# Side-chain swaps in a minibinder against an archaeal DUF3850 domain-containing protein

Target, an archaeal DUF3850 domain-containing protein: MIIHELKTVNPYFNDIWNRIKNFDVRLNDRDFKVNDYVLLREFDPTTLNKYLFREILCRIYYIFKDSKFLKKNIIIIGIHIIEKVRLK

Starting minibinder: SNTEPETNADNLENFSEEEKAQIKEVVEFLRRHGIRSRDIWQLILEAFSEAFAAPLGASKSVTKGGATVTVTKSPDDPNKFRFSGRIDQ

This is the structural model for those sequences.
């Protein structure tokens, strides 16, 4: 099984955590496939430049990478939450 | 919701609140001991996959990076599991 660990910044992390959105837009920099897992790790790229305390294990159920609609090397992955964890 | 798991994917997505609490404890414990998050989830998912396919009451353990996760299938309910983790010395 394949787990893709992904730095995920707010507000997008929080929107997935709260089930407001069920997809992630990012660079197609690895071999994403339907049924792969993604581990979304909350990350602060500005003030702290470090991982925060939340993570979400998801499964990919859909991949959209049509260059007619997306900039080169951008994909959208449809994700289903398996488990949410908040660390201390 | 009272959804019975019919596939491996469905089973991974339908943990009970008790099972979720145990999984959270395993994640927190292994993270506190320096195990990378990706490795922790790999251990949990692999051990669960093995236990799901196993007979009632079986325990399945997976080891990686100095950590072991054990998943035990209930002796009474094929859809209930227990999760534990340890650091190997």
């Amino acid at each position: 099984m394949i787990i893709h660990e992904l730095k995920t910044v707010n507000p997008y992390f929080n929107d997935i955590w709260n089930r407001i959105k069920n997809f992630d837009v990012r660079l197609n920099d690895r071999d994403f496939k339907v049924n792969d897992y993604v581990l979304l790790r909350e990350f602060d790229p500005t003030t702290l430049n470090k991982y925060l305390f939340r993570e979400i294990l998801c499964r990919i159920y859909y991949i959209f990478k049509d260059s007619k609609f997306l900039k080169k090397n951008i994909i959208i992955i449809g994700i289903h939450i398996i488990e949410k964890v908040r660390l201390k | 919701s009272n959804t019975e798991p019919e596939t491996n994917a469905d089973n991974l997505e339908n943990f009970s609140e008790e099972e979720k609490a145990q999984i959270k404890e395993v994640v927190e414990f292994l993270r506190r001991h320096g195990i990378r998050s990706r490795d922790i989830w790999q251990l949990i998912l692999e051990a669960f996959s093995e236990a799901f396919a196993a007979p009632l009451g079986a325990s399945k353990s997976v080891t990686k990076g100095g950590a072991t996760v054990t998943v035990t299938k209930s002796p009474d309910d094929p859809n209930k599991f227990r999760f534990s983790g340890r650091i190997d010395q």

All structures here, and all verdicts on whether a swap helps, hurts or leaves binding alone, are computed rather than measured.

## Round 1

The binder swap p.Glu28Asn ranks higher than the starting design and becomes the reference. In helix 2, Glu28 only grazes target Arg86 and Leu87, whereas the shorter, neutral Asn hydrogen-bonds to the backbone of target Lys88. Binder Lys24 also gains a salt bridge with target Glu83, and binder Val27 settles against target Val85. An amide can donate to backbone carbonyls as a carboxylate cannot, which may help secure the target's C-terminal end.

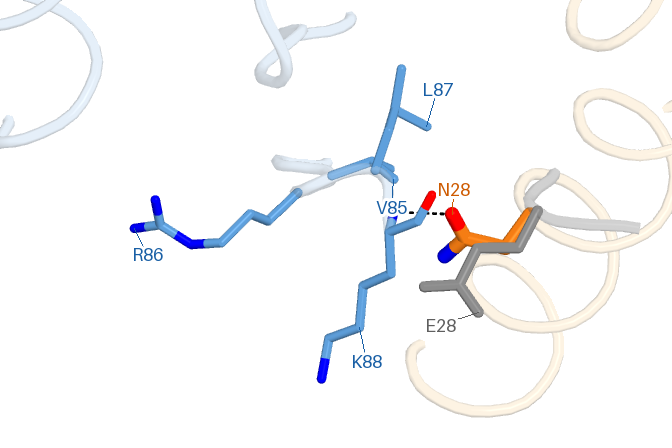
Binder p.Glu28Asn beside target Val85, Arg86, Leu87 and Lys88, with the old side chain gray, the new one orange and target residues blue. In every panel, a dashed line is a polar contact in that particular model; some don't hold up in repeat predictions, and the text doesn't count them.

## Round 2

p.Pro5Ala ranks far lower than the reference. Pro5, in a binder loop, has no lasting contact with the target. Ala5 rests against target Glu83, but in a different binding pose. Losing proline's rigidity may let the binder's N-terminal segment rearrange.

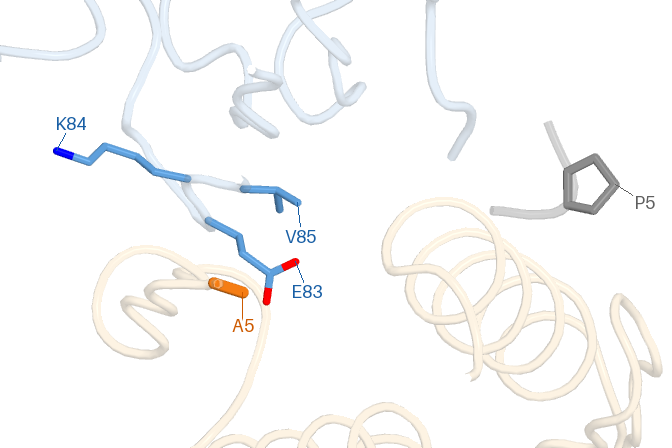
Binder p.Pro5Ala near target Glu83, Lys84 and Val85, with the old binder laid onto the new pose.

## Round 3

p.Pro5Ala + p.Glu13Arg is predicted to impair binding. Neither new residue holds a contact with the target, so the faint touch of helix 1 Glu13 on target Ile81 disappears. Binder Gln42 also leaves target Ile3. The contacts do not explain why the pair costs less than p.Pro5Ala alone.

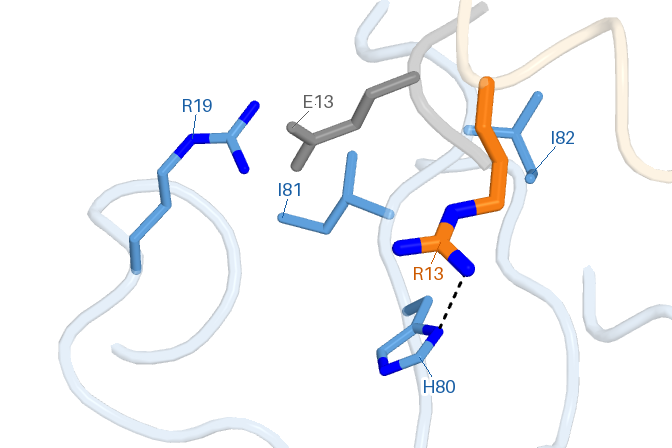
Binder p.Glu13Arg near target Arg19, His80, Ile81 and Ile82.

## Round 4

With p.Leu45Trp, the design ranks much lower. Leu45, in binder helix 3, nestles among target Met1, Ile3, Tyr37 and Leu57, a largely hydrophobic patch. The Trp variant cannot be placed reliably on the target, suggesting that the indole is too bulky for this spot.

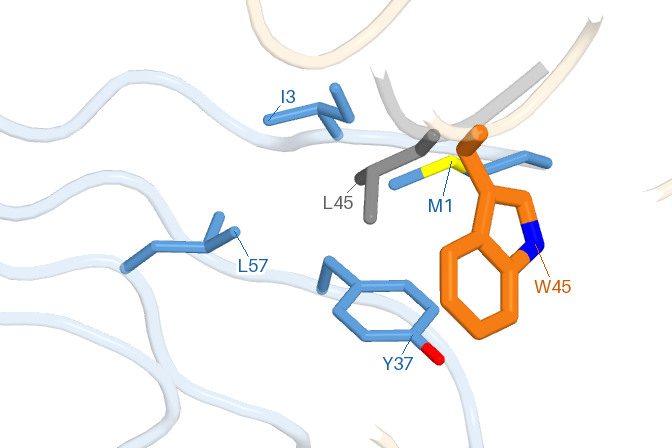
Binder p.Leu45Trp with target Met1, Ile3, Tyr37 and Leu57.

## Round 5

p.Phe15Asp + p.Glu46Asn ranks about level with the reference, which stays. Binder loop residue Phe15 just brushes target Ile82, while Asp15 brings a negative charge near target Glu83. In helix 3, Glu46 lies against target Met1, which Asn46 scarcely reaches. Binder Lys20 and Lys24 also lose their contacts with target Glu83. These changes look unfavorable and leave the even outcome unexplained.

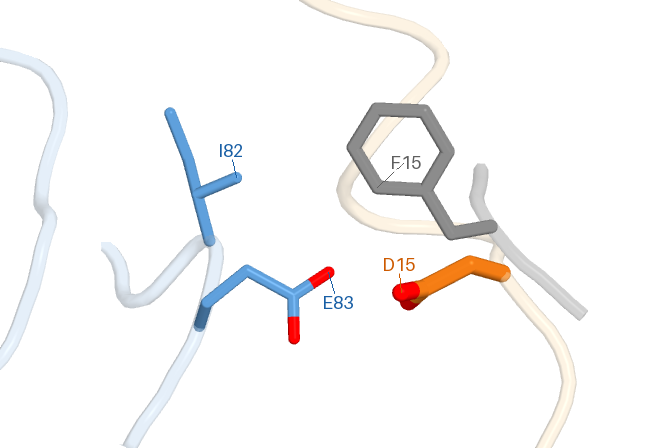
Binder p.Phe15Asp near target Ile82 and Glu83.

## Round 6

On its own, p.Glu46Asn is predicted to impair binding severely. The reference has Glu46 against target Met1, but the variant yields no dependable pose. Asn is shorter and less suited to a helix, yet it was tolerated alongside p.Phe15Asp, so its cost seems to depend on context.

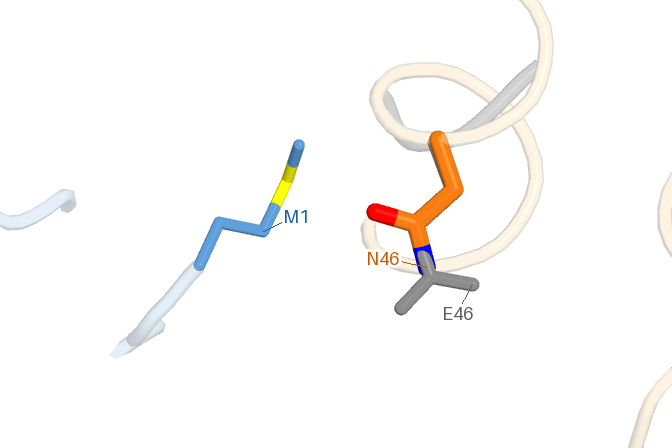
Binder p.Glu46Asn near target Met1, with the variant laid onto the earlier design's pose.

## Round 7

p.Ala9Arg + p.Glu46Arg leaves predicted binding essentially unchanged and is not carried forward. In helix 1, Arg9 loses the marginal contact Ala9 has with target Arg59, while binder Glu13 gains a hydrogen bond to target Tyr37. Arg46 leans on target Met1 as Glu did, hinting that reach matters more than charge there.

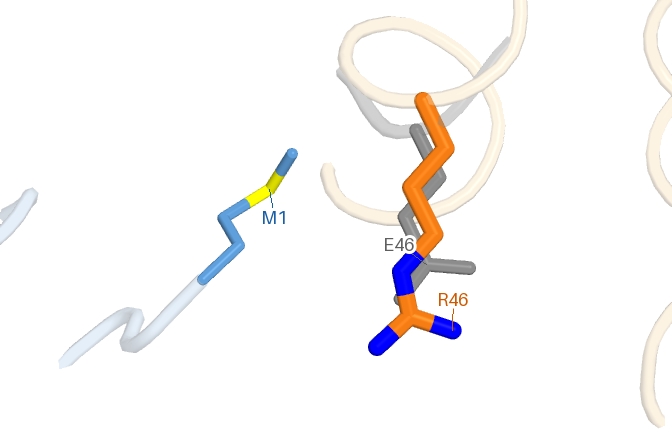
Binder p.Glu46Arg beside target Met1.

## Round 8

p.Gln42Lys + p.Leu45Asn ranks far below the reference. These helix 3 positions normally cover target Ile3, with Leu45 also meeting the rest of the hydrophobic patch. No trustworthy pose emerges for the variant. Polar Asn in that patch is a plausible cause, though Lys42 may contribute.

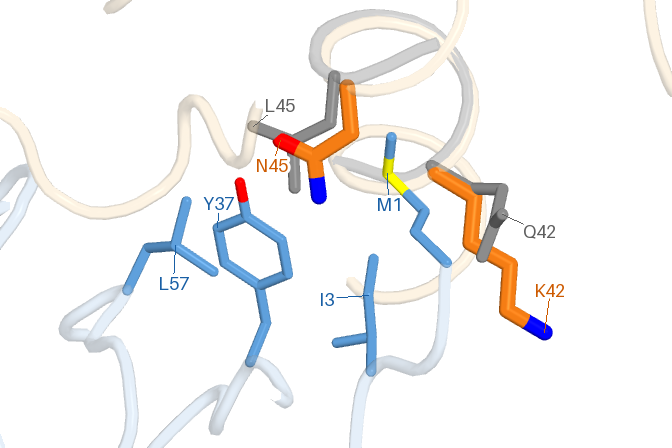
Binder p.Gln42Lys + p.Leu45Asn near target Met1, Ile3, Tyr37 and Leu57, with the variant laid onto the earlier design's pose.

## Round 9

p.Lys24Arg + p.Leu43Met is predicted to improve binding, and both swaps join Asn28 in the new reference. In helix 2, Arg24 keeps the salt bridge to target Glu83 and also lies against that residue, as its broad guanidinium group allows. Position 43, in helix 3, makes no persistent target contact as Leu or Met. Arg24 offers the more visible explanation, but the swaps are not tested separately.

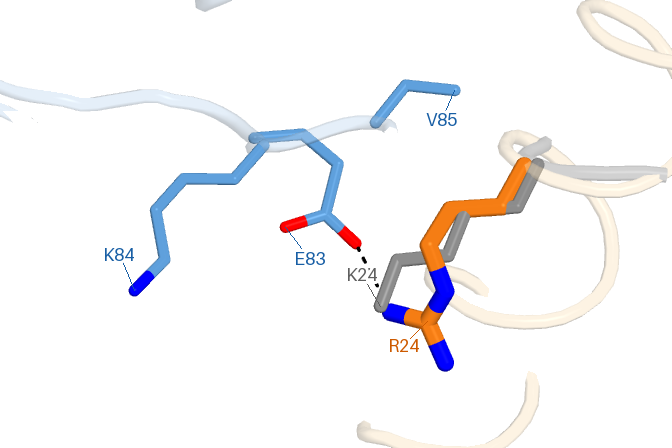
Binder p.Lys24Arg with target Glu83, Lys84 and Val85.

## Round 10

For p.Glu46Met, the ranking hardly moves, and the reference stands. Met46 preserves the contact with target Met1, although binder Gln42 slips off target Ile3. Acidic, basic and nonpolar residues have now all kept the contact at 46, probably because each is long and flexible.

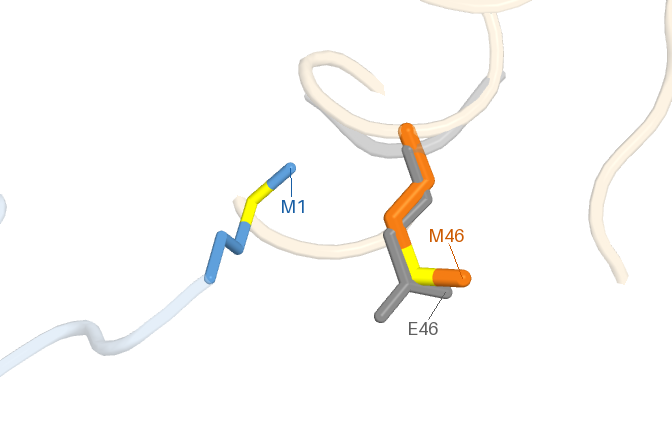
Binder p.Glu46Met beside target Met1.

## Round 11

p.Glu13Asn + p.Gln42Met ranks lower. Asn13 sits against target Ile82 just as Glu13 does in the current reference. Met42 only skims target Met1 and Ile3, where Gln42 rested on Ile3, and binder Leu45 loses Ile3 too. Poorer coverage of that residue may be the cost, though either swap could be responsible.

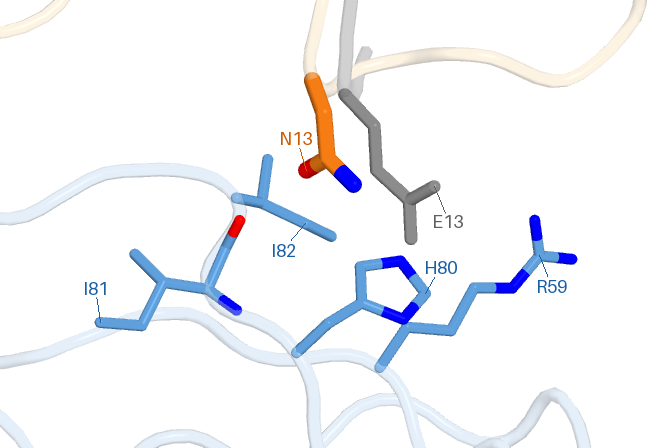
Binder p.Glu13Asn near target Arg59, His80, Ile81 and Ile82.

## Round 12

The double reversion p.Arg24Lys + p.Asn28Glu ranks far lower. Lys24 makes only glancing contact with target Glu83, Lys84 and Val85, and the salt bridge is gone. In the reference, Asn28 hydrogen-bonds to the backbone of target Arg86 and Lys88 and rests on Leu87; Glu28 merely grazes Arg86 and Leu87. Met43 remains, so it cannot sustain the earlier gains by itself.

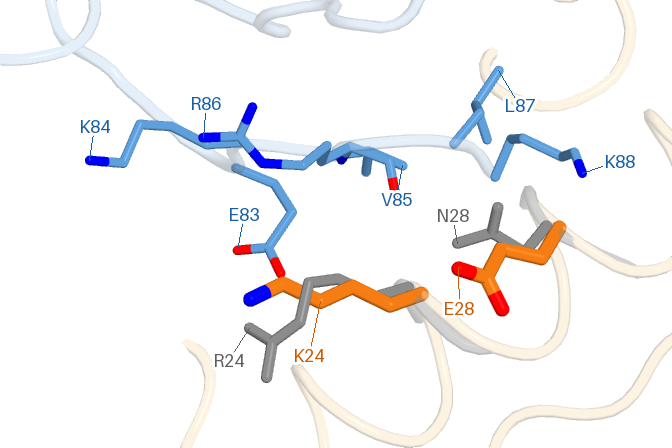
Binder p.Arg24Lys + p.Asn28Glu along target residues Glu83 to Lys88.

## Round 13

p.Ser37Val is predicted to impair binding. Binder Ser37, in helix 3, lies against target Arg41 and hydrogen-bonds to target Glu55. Val touches both of these and target Leu39, but has no hydroxyl to donate. The added nonpolar contact apparently does not repay the lost bond to the carboxylate.

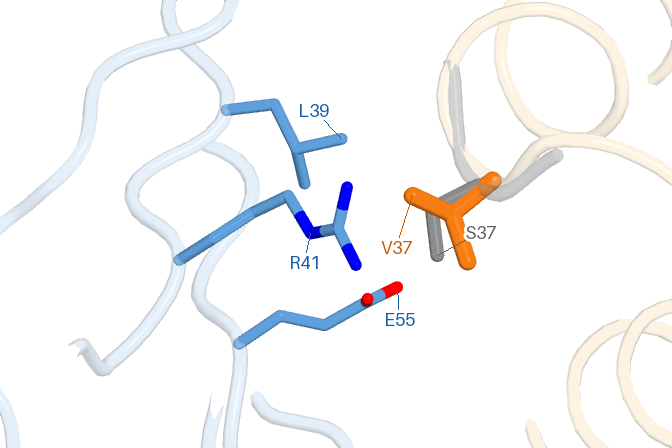
Binder p.Ser37Val with target Leu39, Arg41 and Glu55.

## Round 14

p.Leu45Met ranks lower than the reference. Met45 still meets target Met1, Tyr37 and Leu57 but misses Ile3. Since the side chain stays hydrophobic and similar in size, the loss points to shape: branched Leu seems to fill the patch better than unbranched Met.

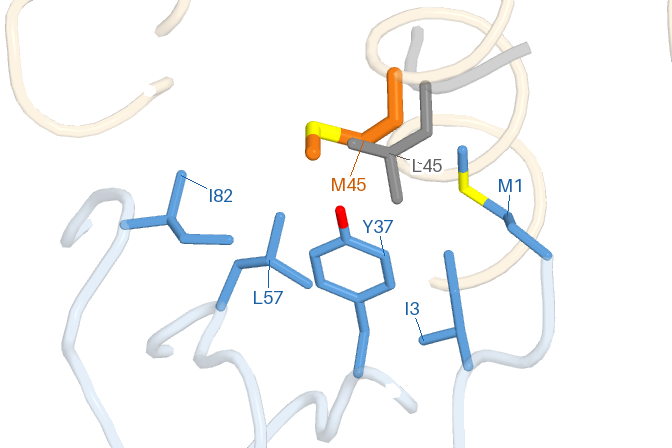
Binder p.Leu45Met among target Met1, Ile3, Tyr37, Leu57 and Ile82.

## Round 15

A steep fall in rank follows p.Leu45Glu + p.Glu46Asn. The old residues cover the target's hydrophobic patch, both touching Met1, while the variant has no credible placement. Burying a carboxylate at 45 should be costly, but Asn46 was damaging alone in round 6, so the blame cannot be divided.

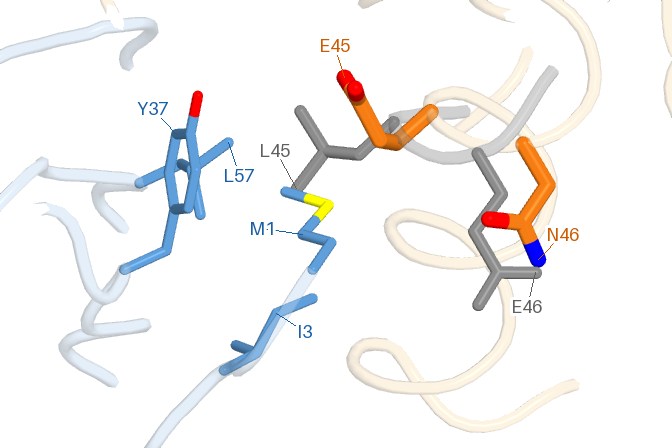
Binder p.Leu45Glu + p.Glu46Asn with target Met1, Ile3, Tyr37 and Leu57.

## Round 16

p.Gln42Glu + p.Leu45Asn is predicted to impair binding greatly. As in round 8, replacing these helix 3 residues over target Ile3 leaves the pose uncertain. The result is alike whether position 42 is positive or negative, which casts suspicion on the shared Asn45 without isolating it.

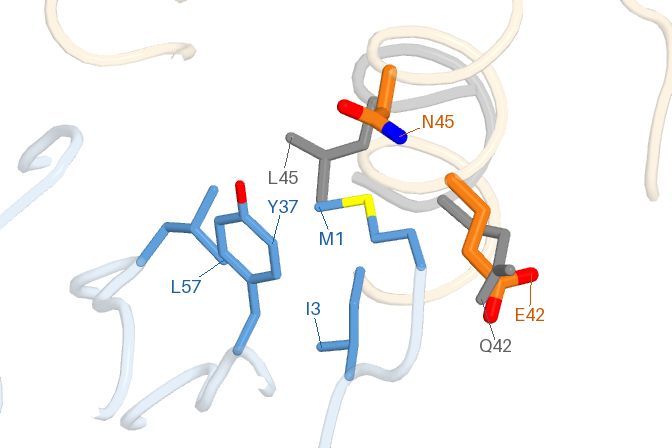
Binder p.Gln42Glu + p.Leu45Asn with target Met1, Ile3, Tyr37 and Leu57.

## Round 17

With p.Ala9Tyr + p.Ser37Phe, the design ranks far lower. Binder Ala9 lightly touches target Tyr37 and Arg59, and binder Ser37 bonds to target Glu55; with aromatic rings at both positions, no reliable complex is predicted. Phe, like Val, cannot supply the hydrogen bond and may also crowd the site. The part played by Tyr9 is unknown.

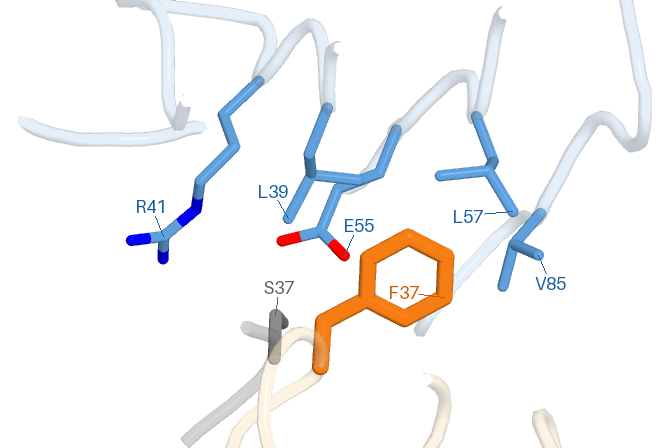
Binder p.Ser37Phe near target Leu39, Arg41, Glu55, Leu57 and Val85.

## Round 18

p.Arg24Asn + p.Leu45Asp ranks well beneath the reference, a large drop. Neutral Asn cannot reproduce the salt bridge from Arg24 to target Glu83, and Asp puts a charge where Leu45 meets the hydrophobic patch. Either could explain why the variant finds no convincing pose.

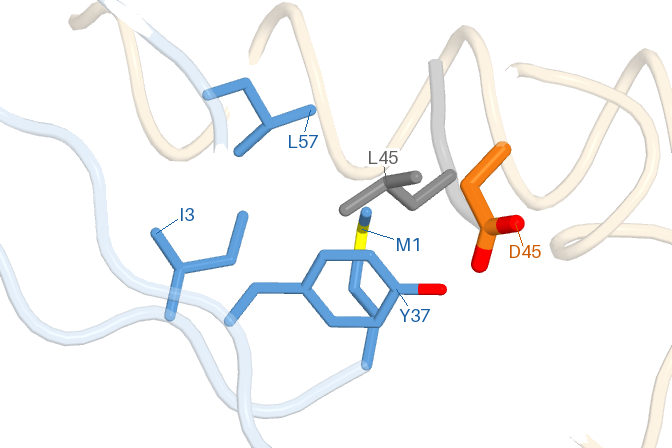
Binder p.Leu45Asp with target Met1, Ile3, Tyr37 and Leu57.

## Round 19

p.Asn28Tyr + p.Gln42Ile is predicted to impair binding sharply. Tyr28 lies against target Val85 and Leu87 and keeps a hydrogen bond to the backbone of target Arg86, but lacks the one to Lys88. Binder Arg24 no longer rests against target Glu83, while Ile42 retains the contact with target Ile3. The visible losses are on helix 2, perhaps from the ring's bulk, although Ile42 cannot be cleared.

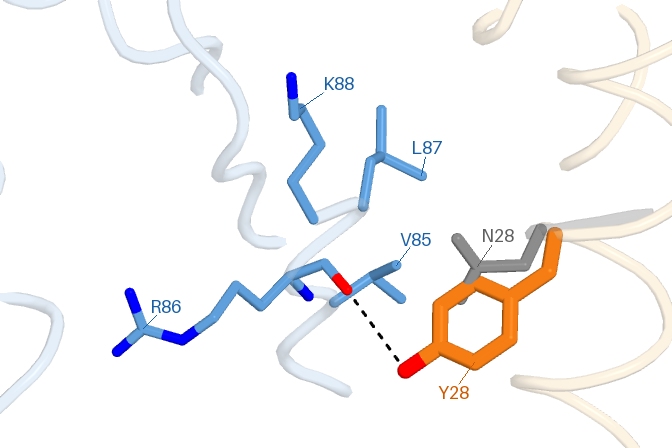
Binder p.Asn28Tyr with target Val85, Arg86, Leu87 and Lys88.

## What the predictions favor

The best design is the reference from round 9, carrying p.Lys24Arg + p.Glu28Asn + p.Leu43Met. It ranks far higher than the start, and its interface is predicted with confidence.

Final minibinder: SNTEPETNADNLENFSEEEKAQIREVVNFLRRHGIRSRDIWQMILEAFSEAFAAPLGASKSVTKGGATVTVTKSPDDPNKFRFSGRIDQ

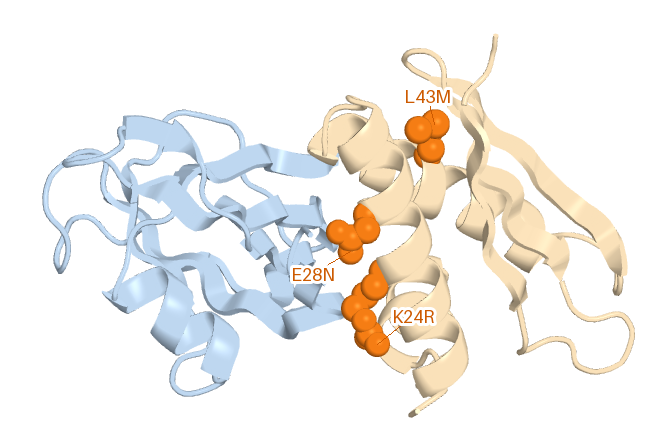
The whole final complex, with the target pale blue, the binder pale orange and the side chains that differ from the start as orange spheres.

On binder helix 3, the predictions favor a branched, medium-sized hydrophobe at 45, with Leu fitting against target Met1, Ile3, Tyr37 and Leu57. Position 37 appears to need a small hydrogen-bond donor, such as Ser, for target Glu55. Binder Trp41 also bonds to Glu55 and spans target Leu39, Leu57, Glu83 and Val85; it looks central but is never varied. Binder Arg38 and Gln42 cover target Ile3, and position 46 accepts long side chains of differing charge against target Met1.

On helix 2, they favor Asn28, a compact amide that bonds to the backbone of target Arg86 and Lys88, together with Arg24 opposite target Glu83. Binder Lys20, Val27 and Arg31 add contacts with target Glu83, Val85 and Leu87 respectively, though Arg31 sits near the similarly charged target Arg41. From helix 1, Asp10 forms a salt bridge with target Arg59, and Glu13 meets target Ile82.

The predictions argue against Trp or Met at binder position 45, nonpolar replacements for Ser37, and Ala in place of Pro5. Asn46 is risky. Polar or charged residues at 45 and Tyr at 28 also look best avoided, though that evidence comes only from paired swaps.